User: On this target, a helix-hairpin-helix domain protein from an Alphaproteobacteria bacterium, what catches my eye is a positively charged arginine on a helix with a negatively charged aspartate right after it. The starting binder is a nanobody. Here are both sequences.
Target: MNVGRVILFSLALGAAGLPQWAAAAPAQTATKKIVDINSASESDLEQLQGIGPMMAKKIIQGRPYKGRDELVRRKIIPASAYGPIKDHVIARHST
Starting nanobody: QVQLVESGGGLVQAGGSLRLSCAASGSLSSSDIMGWYRQAPGKQRELVAAISRSGLTLYADSVKGRFTLSRDNAKNTVYLQMNSLKPEDTAVYYCNVYDEKDYWGQGTQVTVSS
How does the nanobody sit on that arginine?

Expert: The arginine is the target's R68, and its neighbour is D69; residues here are numbered sequentially along each chain. In the nanobody's CDR1, S31 bonds to R68 through its backbone and rests on the target's K86, while I33 lies on the target's I34. In CDR2, L56 covers the target's K32, K33 and H88, and T57 pairs backbone to backbone with I34. In CDR3, Y98 lies against R68 and hydrogen-bonds to D69. All of this is modelled: the structures are computed, and any binding effect I describe is a computational prediction, not a measurement.

User: Start with CDR1 and CDR2. Is binding gained or reduced with S to T at position 31 plus L to I at position 58?

Expert: Neither; it's predicted to stay about the same. T31 keeps the backbone bond to the target's R68 and the contact with K86, and its side chain adds a hydrogen bond to R68. I58 settles on the target's I34 and I90, which L58 only grazes. Both changes are conservative in size, which may be why so little shifts. The working design stays as it was.

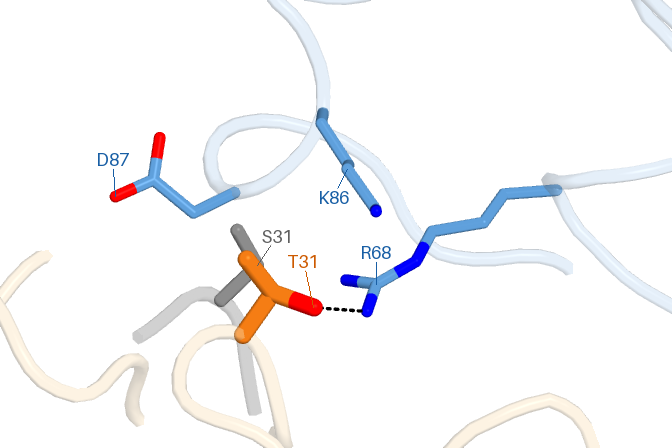
S to T at position 31, with the old side chain in gray, the new one in orange and the target's R68, K86 and D87 in blue. Dashes in these pictures mark polar contacts in a single prediction; only those that persist from model to model count as bonds in the text.

User: Would one anticipate the L to F mutant at position 56 to bind the target less well than the working design?

Expert: No; better binding is predicted, and F56 is carried forward. L56 in CDR2 lies over the target's K32, K33 and H88, and F56 covers the same three. A likely reason is that the larger aromatic ring offers more surface to them. Nearby, S31 and I33 now reach the target's D87 and T57 gains a backbone pairing with K32, while Q44 loses T95.

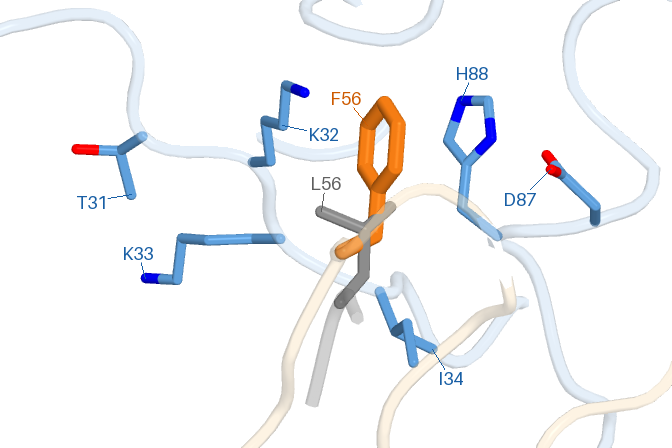
L to F at position 56, near the target's T31, K32, K33, I34, D87 and H88.

User: Is I to V at position 33 with D to E at position 99 something I'd regret ordering, binding-wise?

Expert: Probably; binding is predicted to get far worse. I33 in CDR1 touches the target's I34, D87 and H88, whereas the shorter V33 touches only I90. In CDR3, D99 forms a salt bridge with the target's R68, but E99 keeps only a backbone hydrogen bond to it. Lost side-chain contact at both places probably contributes, though the pair can't be separated. The working design keeps I33 and D99.

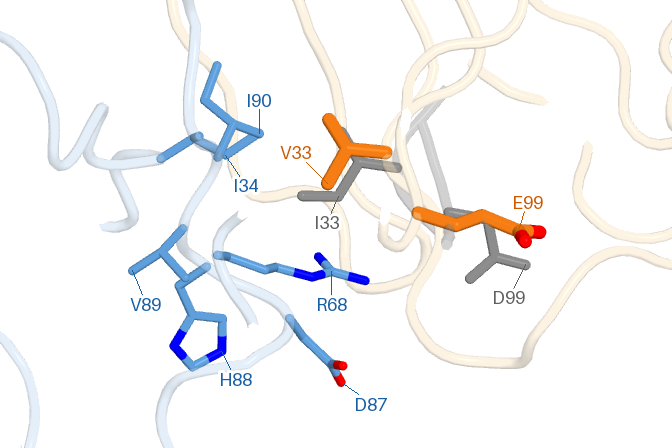
I to V at position 33 and D to E at position 99, near the target's I34, R68, D87, H88, V89 and I90.

User: Could D to S at position 32 with L to V at position 58 weaken the interaction with the target?

Expert: Yes, it likely weakens it, and by a large margin. In the working design D32 only brushes the target's R68, while L58 rests on I34. For this mutant the model finds no placement it can trust, so there are no new contacts to read. V58 is smaller than L58 and may fill less space against I34, but neither change can be blamed alone. Both are dropped.

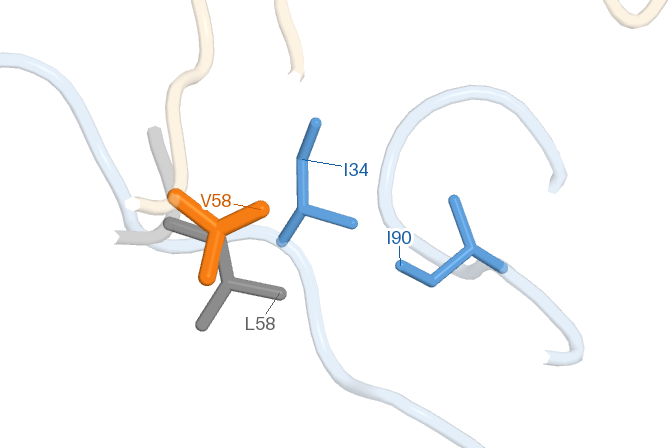
L to V at position 58, near the target's I34 and I90.

User: In CDR3, is binding gained or reduced with Y to D at position 98 plus D to E at position 102?

Expert: Gained, according to the prediction, and both changes are carried forward. Y98 lies on the target's R68, I90 and R92, and its side chain bonds to the backbone of R68 and A91. D98 trades that for a salt bridge and a backbone hydrogen bond to R68. D102 forms a salt bridge with the target's R92; E102 instead bonds to and rests on H93, where Y37 joins it. D99 gives up its salt bridge with R68. Placing a negative charge directly against R68 plausibly helps, but the two changes share the credit.

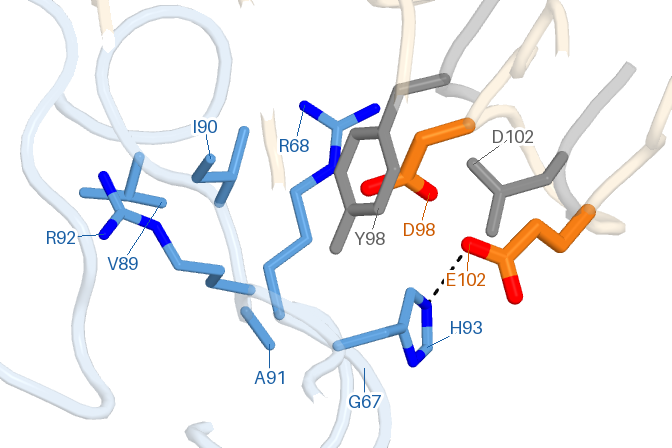
Y to D at position 98 and D to E at position 102, near the target's G67, R68, V89, I90, A91, R92 and H93.

User: Would one anticipate the F to Q mutant at position 56 to bind the target less well than the working design?

Expert: Yes, weaker binding is predicted. Q56 still touches the target's K32, K33 and H88, and its side chain adds hydrogen bonds to H88 and to the backbone of T31. Those extra bonds apparently don't make up for the lost aromatic surface. F56 stays.

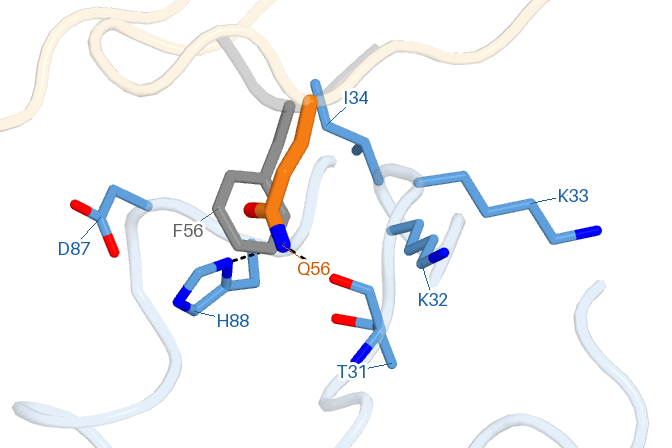
F to Q at position 56, near the target's T31, K32, K33, I34, D87 and H88.

User: Is I to Y at position 33 with A to M at position 50 something I'd regret ordering, binding-wise?

Expert: Probably; binding is predicted to get far worse. I33 nestles against the target's I34, R68 and I90, and A50 in CDR2 sits just behind with only light contact. Both replacements are much bulkier, and the model no longer settles on a reliable pose. Crowding is a reasonable guess, but there are no dependable contacts to confirm it or to say which change matters more. I33 and A50 remain.

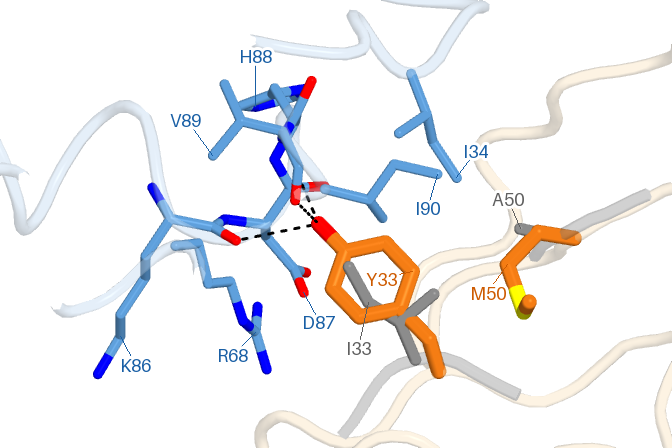
I to Y at position 33 and A to M at position 50, near the target's I34, R68, K86, D87, H88, V89 and I90.

User: Could S to K at position 52 weaken the interaction with the target?

Expert: Yes, it likely weakens it, and severely. S52 is a small CDR2 residue that lightly touches the target's I34 and D87. With K52 the predicted pose is no longer dependable, so its contacts can't be compared. A long, charged side chain may simply be too much for a spot that a small serine fits, even with D87 nearby. Since this is the only change, the predicted loss belongs to it. S52 stays.

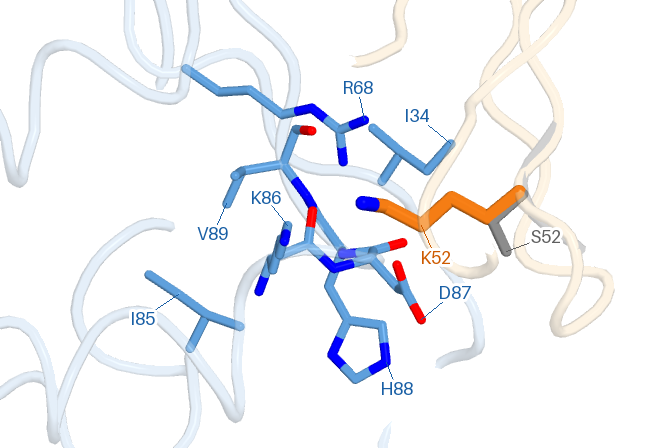
S to K at position 52, with the mutant laid onto the earlier design's pose, near the target's I34, R68, I85, K86, D87, H88 and V89.

User: Is binding gained or reduced with I to W at position 33 plus E to H at position 102?

Expert: Reduced, by a wide margin in the prediction. The working design has I33 against the target's I34, R68 and I90, and E102 bonded to H93. Neither W33 nor H102 gets a placement worth trusting. W33 is far larger than isoleucine, and H102 gives up the negative charge facing H93; either could hurt, and the mutant doesn't separate them. Both are rejected.

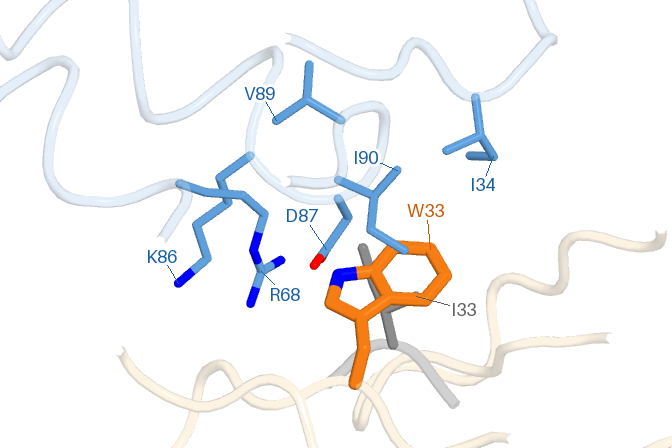
I to W at position 33, near the target's I34, R68, K86, D87, V89 and I90.

User: Would one anticipate the mutant with F to L at position 56 and D to K at position 98 to bind the target less well than the working design?

Expert: Yes, much weaker binding is predicted. L56 keeps the target's K32 and H88 but loses K33. K98 loses both the salt bridge and the backbone bond to R68, and touches I90 instead. L58 also comes away from I34. Putting a positive charge near the positive R68 is probably unfavourable, though the change at position 56 may add to the loss. F56 and D98 stay.

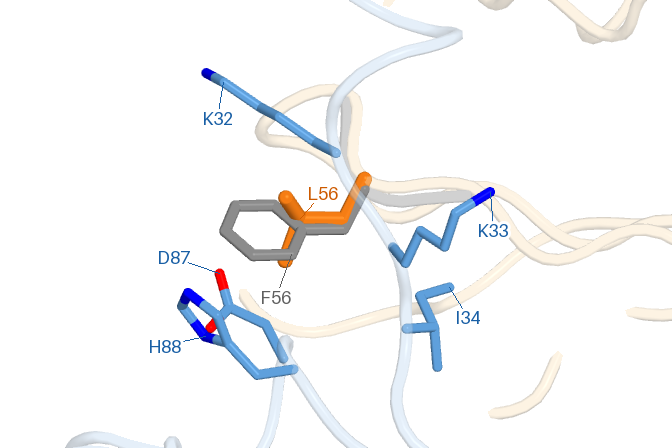
F to L at position 56, with the old binder laid onto the new pose, near the target's K32, K33, I34, D87 and H88.

User: Is S to Y at position 31 something I'd regret ordering, binding-wise?

Expert: Not really; predicted binding is about unchanged. Y31 keeps the backbone hydrogen bond to the target's R68 and the contact with K86. That bond doesn't rely on the side chain, which may explain the tolerance. With no clear gain, S31 stays in the working design.

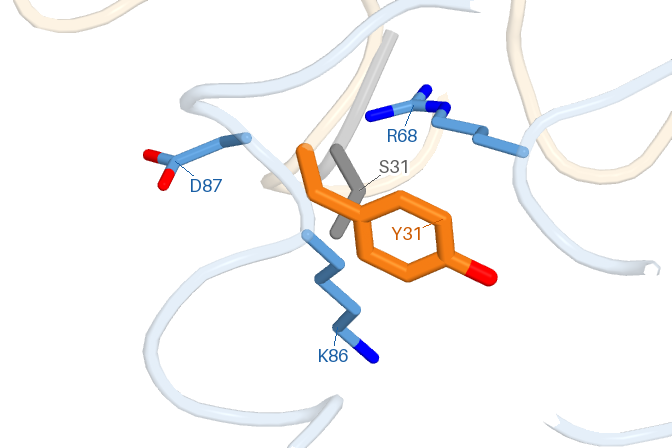
S to Y at position 31, near the target's R68, K86 and D87.

User: Could F to T at position 56 weaken the interaction with the target?

Expert: Yes, it likely weakens it, and strongly. T56 still touches the target's K32, K33 and H88, but I33 loses I34 and T57 loses its backbone pairing with K32. The small threonine probably covers much less surface than the phenylalanine ring. F56 stays.

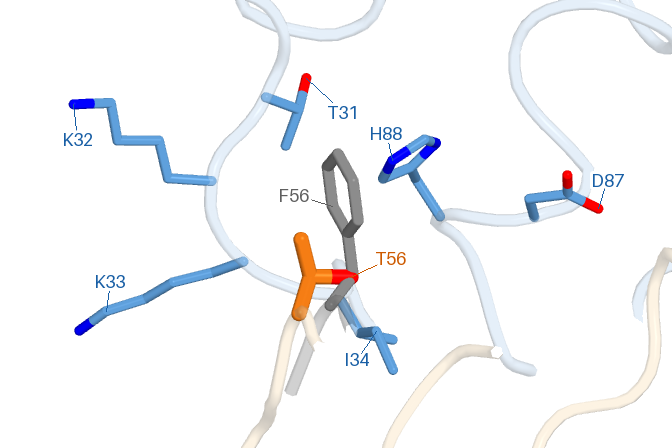
F to T at position 56, near the target's T31, K32, K33, I34, D87 and H88.

User: Is binding gained or reduced with D to W at position 32 plus I to F at position 51?

Expert: Reduced, and the predicted drop is large. The contacts don't explain it: W32 grazes the target's R68 just as D32 does, and F51 grazes I34 just as I51 does. R45 and S52 even gain hydrogen bonds, to T95 and to the backbone of D87. Both changes are dropped, with the cause left open.

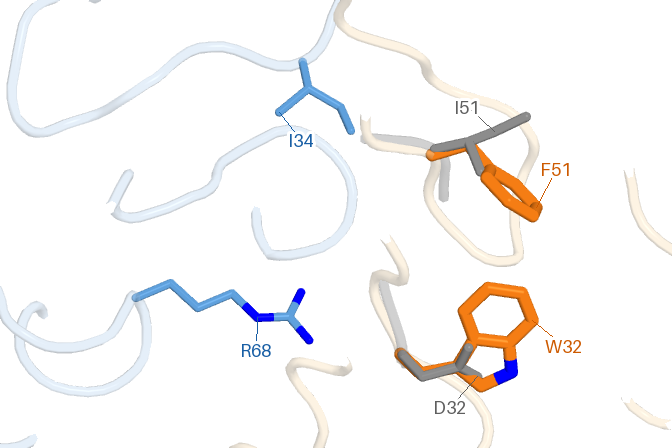
D to W at position 32 and I to F at position 51, near the target's I34 and R68.

User: Would one anticipate the mutant with D to S at position 32 and K to P at position 101 to bind the target less well than the working design?

Expert: No; better binding is predicted, and both changes are carried forward. S32 only grazes the target's R68, as D32 does, and position 101 has no steady target contact before or after. The visible gain is next door: E100 now forms a salt bridge with R68, and R45 rests on T95. Proline stiffens a loop, which might favour E100's new position, but the contacts can't prove that or divide the credit.

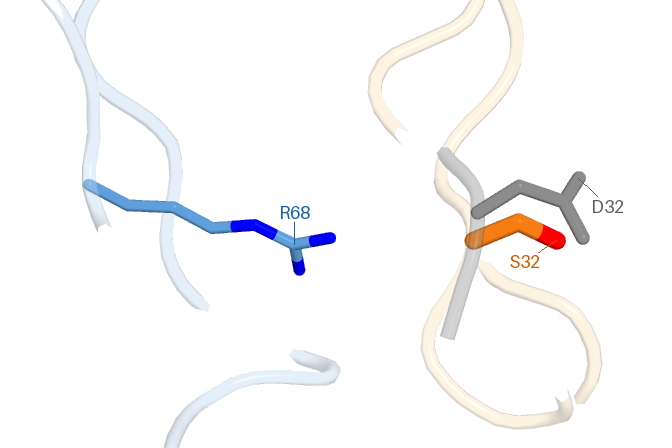
D to S at position 32, near the target's R68.

User: Is G to S at position 55 something I'd regret ordering, binding-wise?

Expert: Not really; binding is predicted to be about the same. G55 and S55 both barely reach the target's K32, so a small side chain here probably has little to act on. G55 stays.

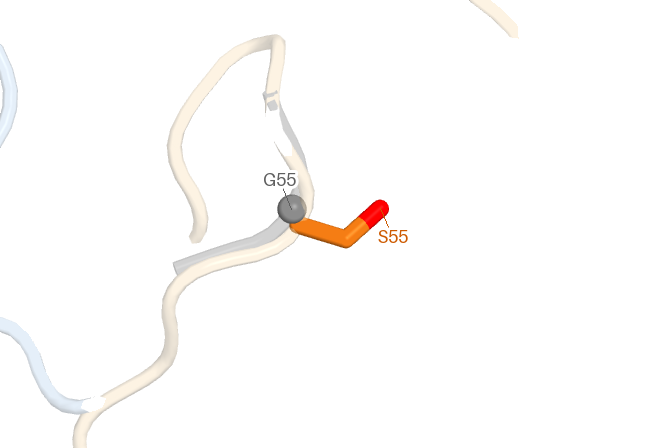
G to S at position 55 in CDR2, where no target residue is close enough to be drawn.

User: Could S to N at position 52 with D to E at position 98 weaken the interaction with the target?

Expert: Yes, it likely weakens it. N52 gains a side-chain bond to the backbone of the target's D87. E98 bonds to the backbone of R68 and A91 but loses D98's salt bridge with R68. I33 also leaves R68, and F56 leaves K33 and I34. The longer glutamate seems to suit this spot less well than aspartate, though N52 may share the blame. Neither change is kept.

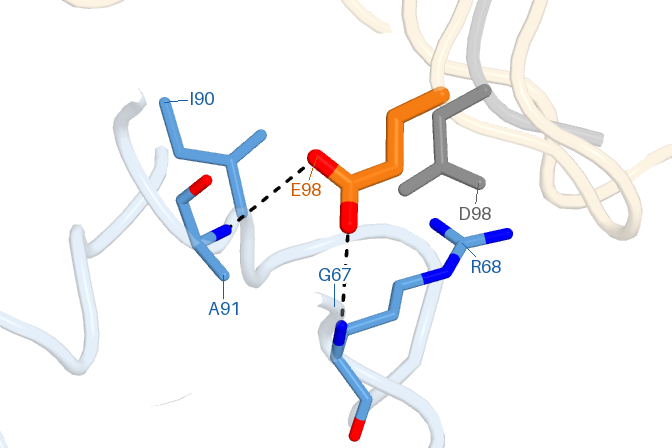
D to E at position 98, near the target's G67, R68, I90 and A91.

User: So which design comes out best, and what does it carry?

Expert: The best is the working design with F56, D98, E102, S32 and P101, predicted to bind far better than the start.
Final nanobody: QVQLVESGGGLVQAGGSLRLSCAASGSLSSSSIMGWYRQAPGKQRELVAAISRSGFTLYADSVKGRFTLSRDNAKNTVYLQMNSLKPEDTAVYYCNVDDEPEYWGQGTQVTVSS

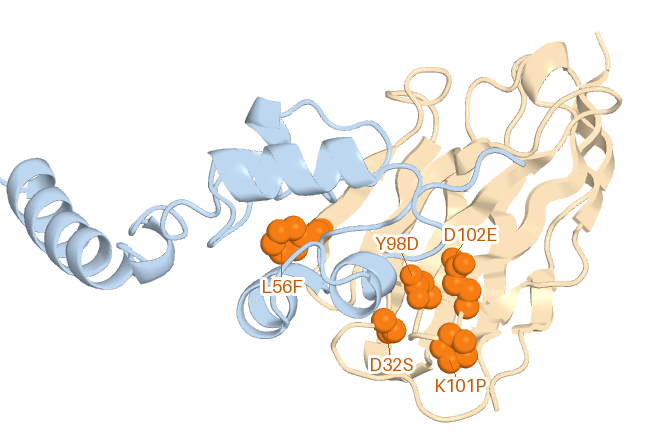
The whole final complex, with the target in pale blue, the nanobody in pale orange and the side chains that differ from the start as orange spheres.

User: What does this target want from a binder?

Expert: The predictions favor negative charge in CDR3 facing the target's positive patch. D98 and E100 both pair with R68, and E100 also reaches K86 and Y82. At position 98, lysine and glutamate both accompany losses, though each arrives with another change. E102 suits H93, again with shared credit.

In CDR2, position 56 wants a broad aromatic: F56 beats leucine, glutamine and threonine in single-change comparisons, lying over K32, K33, I34 and H88. Position 58 favors a greasy side chain against I34 and I90; isoleucine is tolerated, while valine appears only in a failed pair. Position 52 should stay small, and lysine there is clearly disfavored.

In CDR1, I33 fits among I34, R68, D87 and I90. Valine, tyrosine and tryptophan all coincide with large predicted losses, but always alongside a second change. Position 31 is forgiving, since its backbone makes the key bond to R68, and position 55 also tolerates a small change.

Above all, avoid adding positive charge opposite R68, and avoid judging a mutant by its contact list alone: some predicted losses leave the contacts looking intact.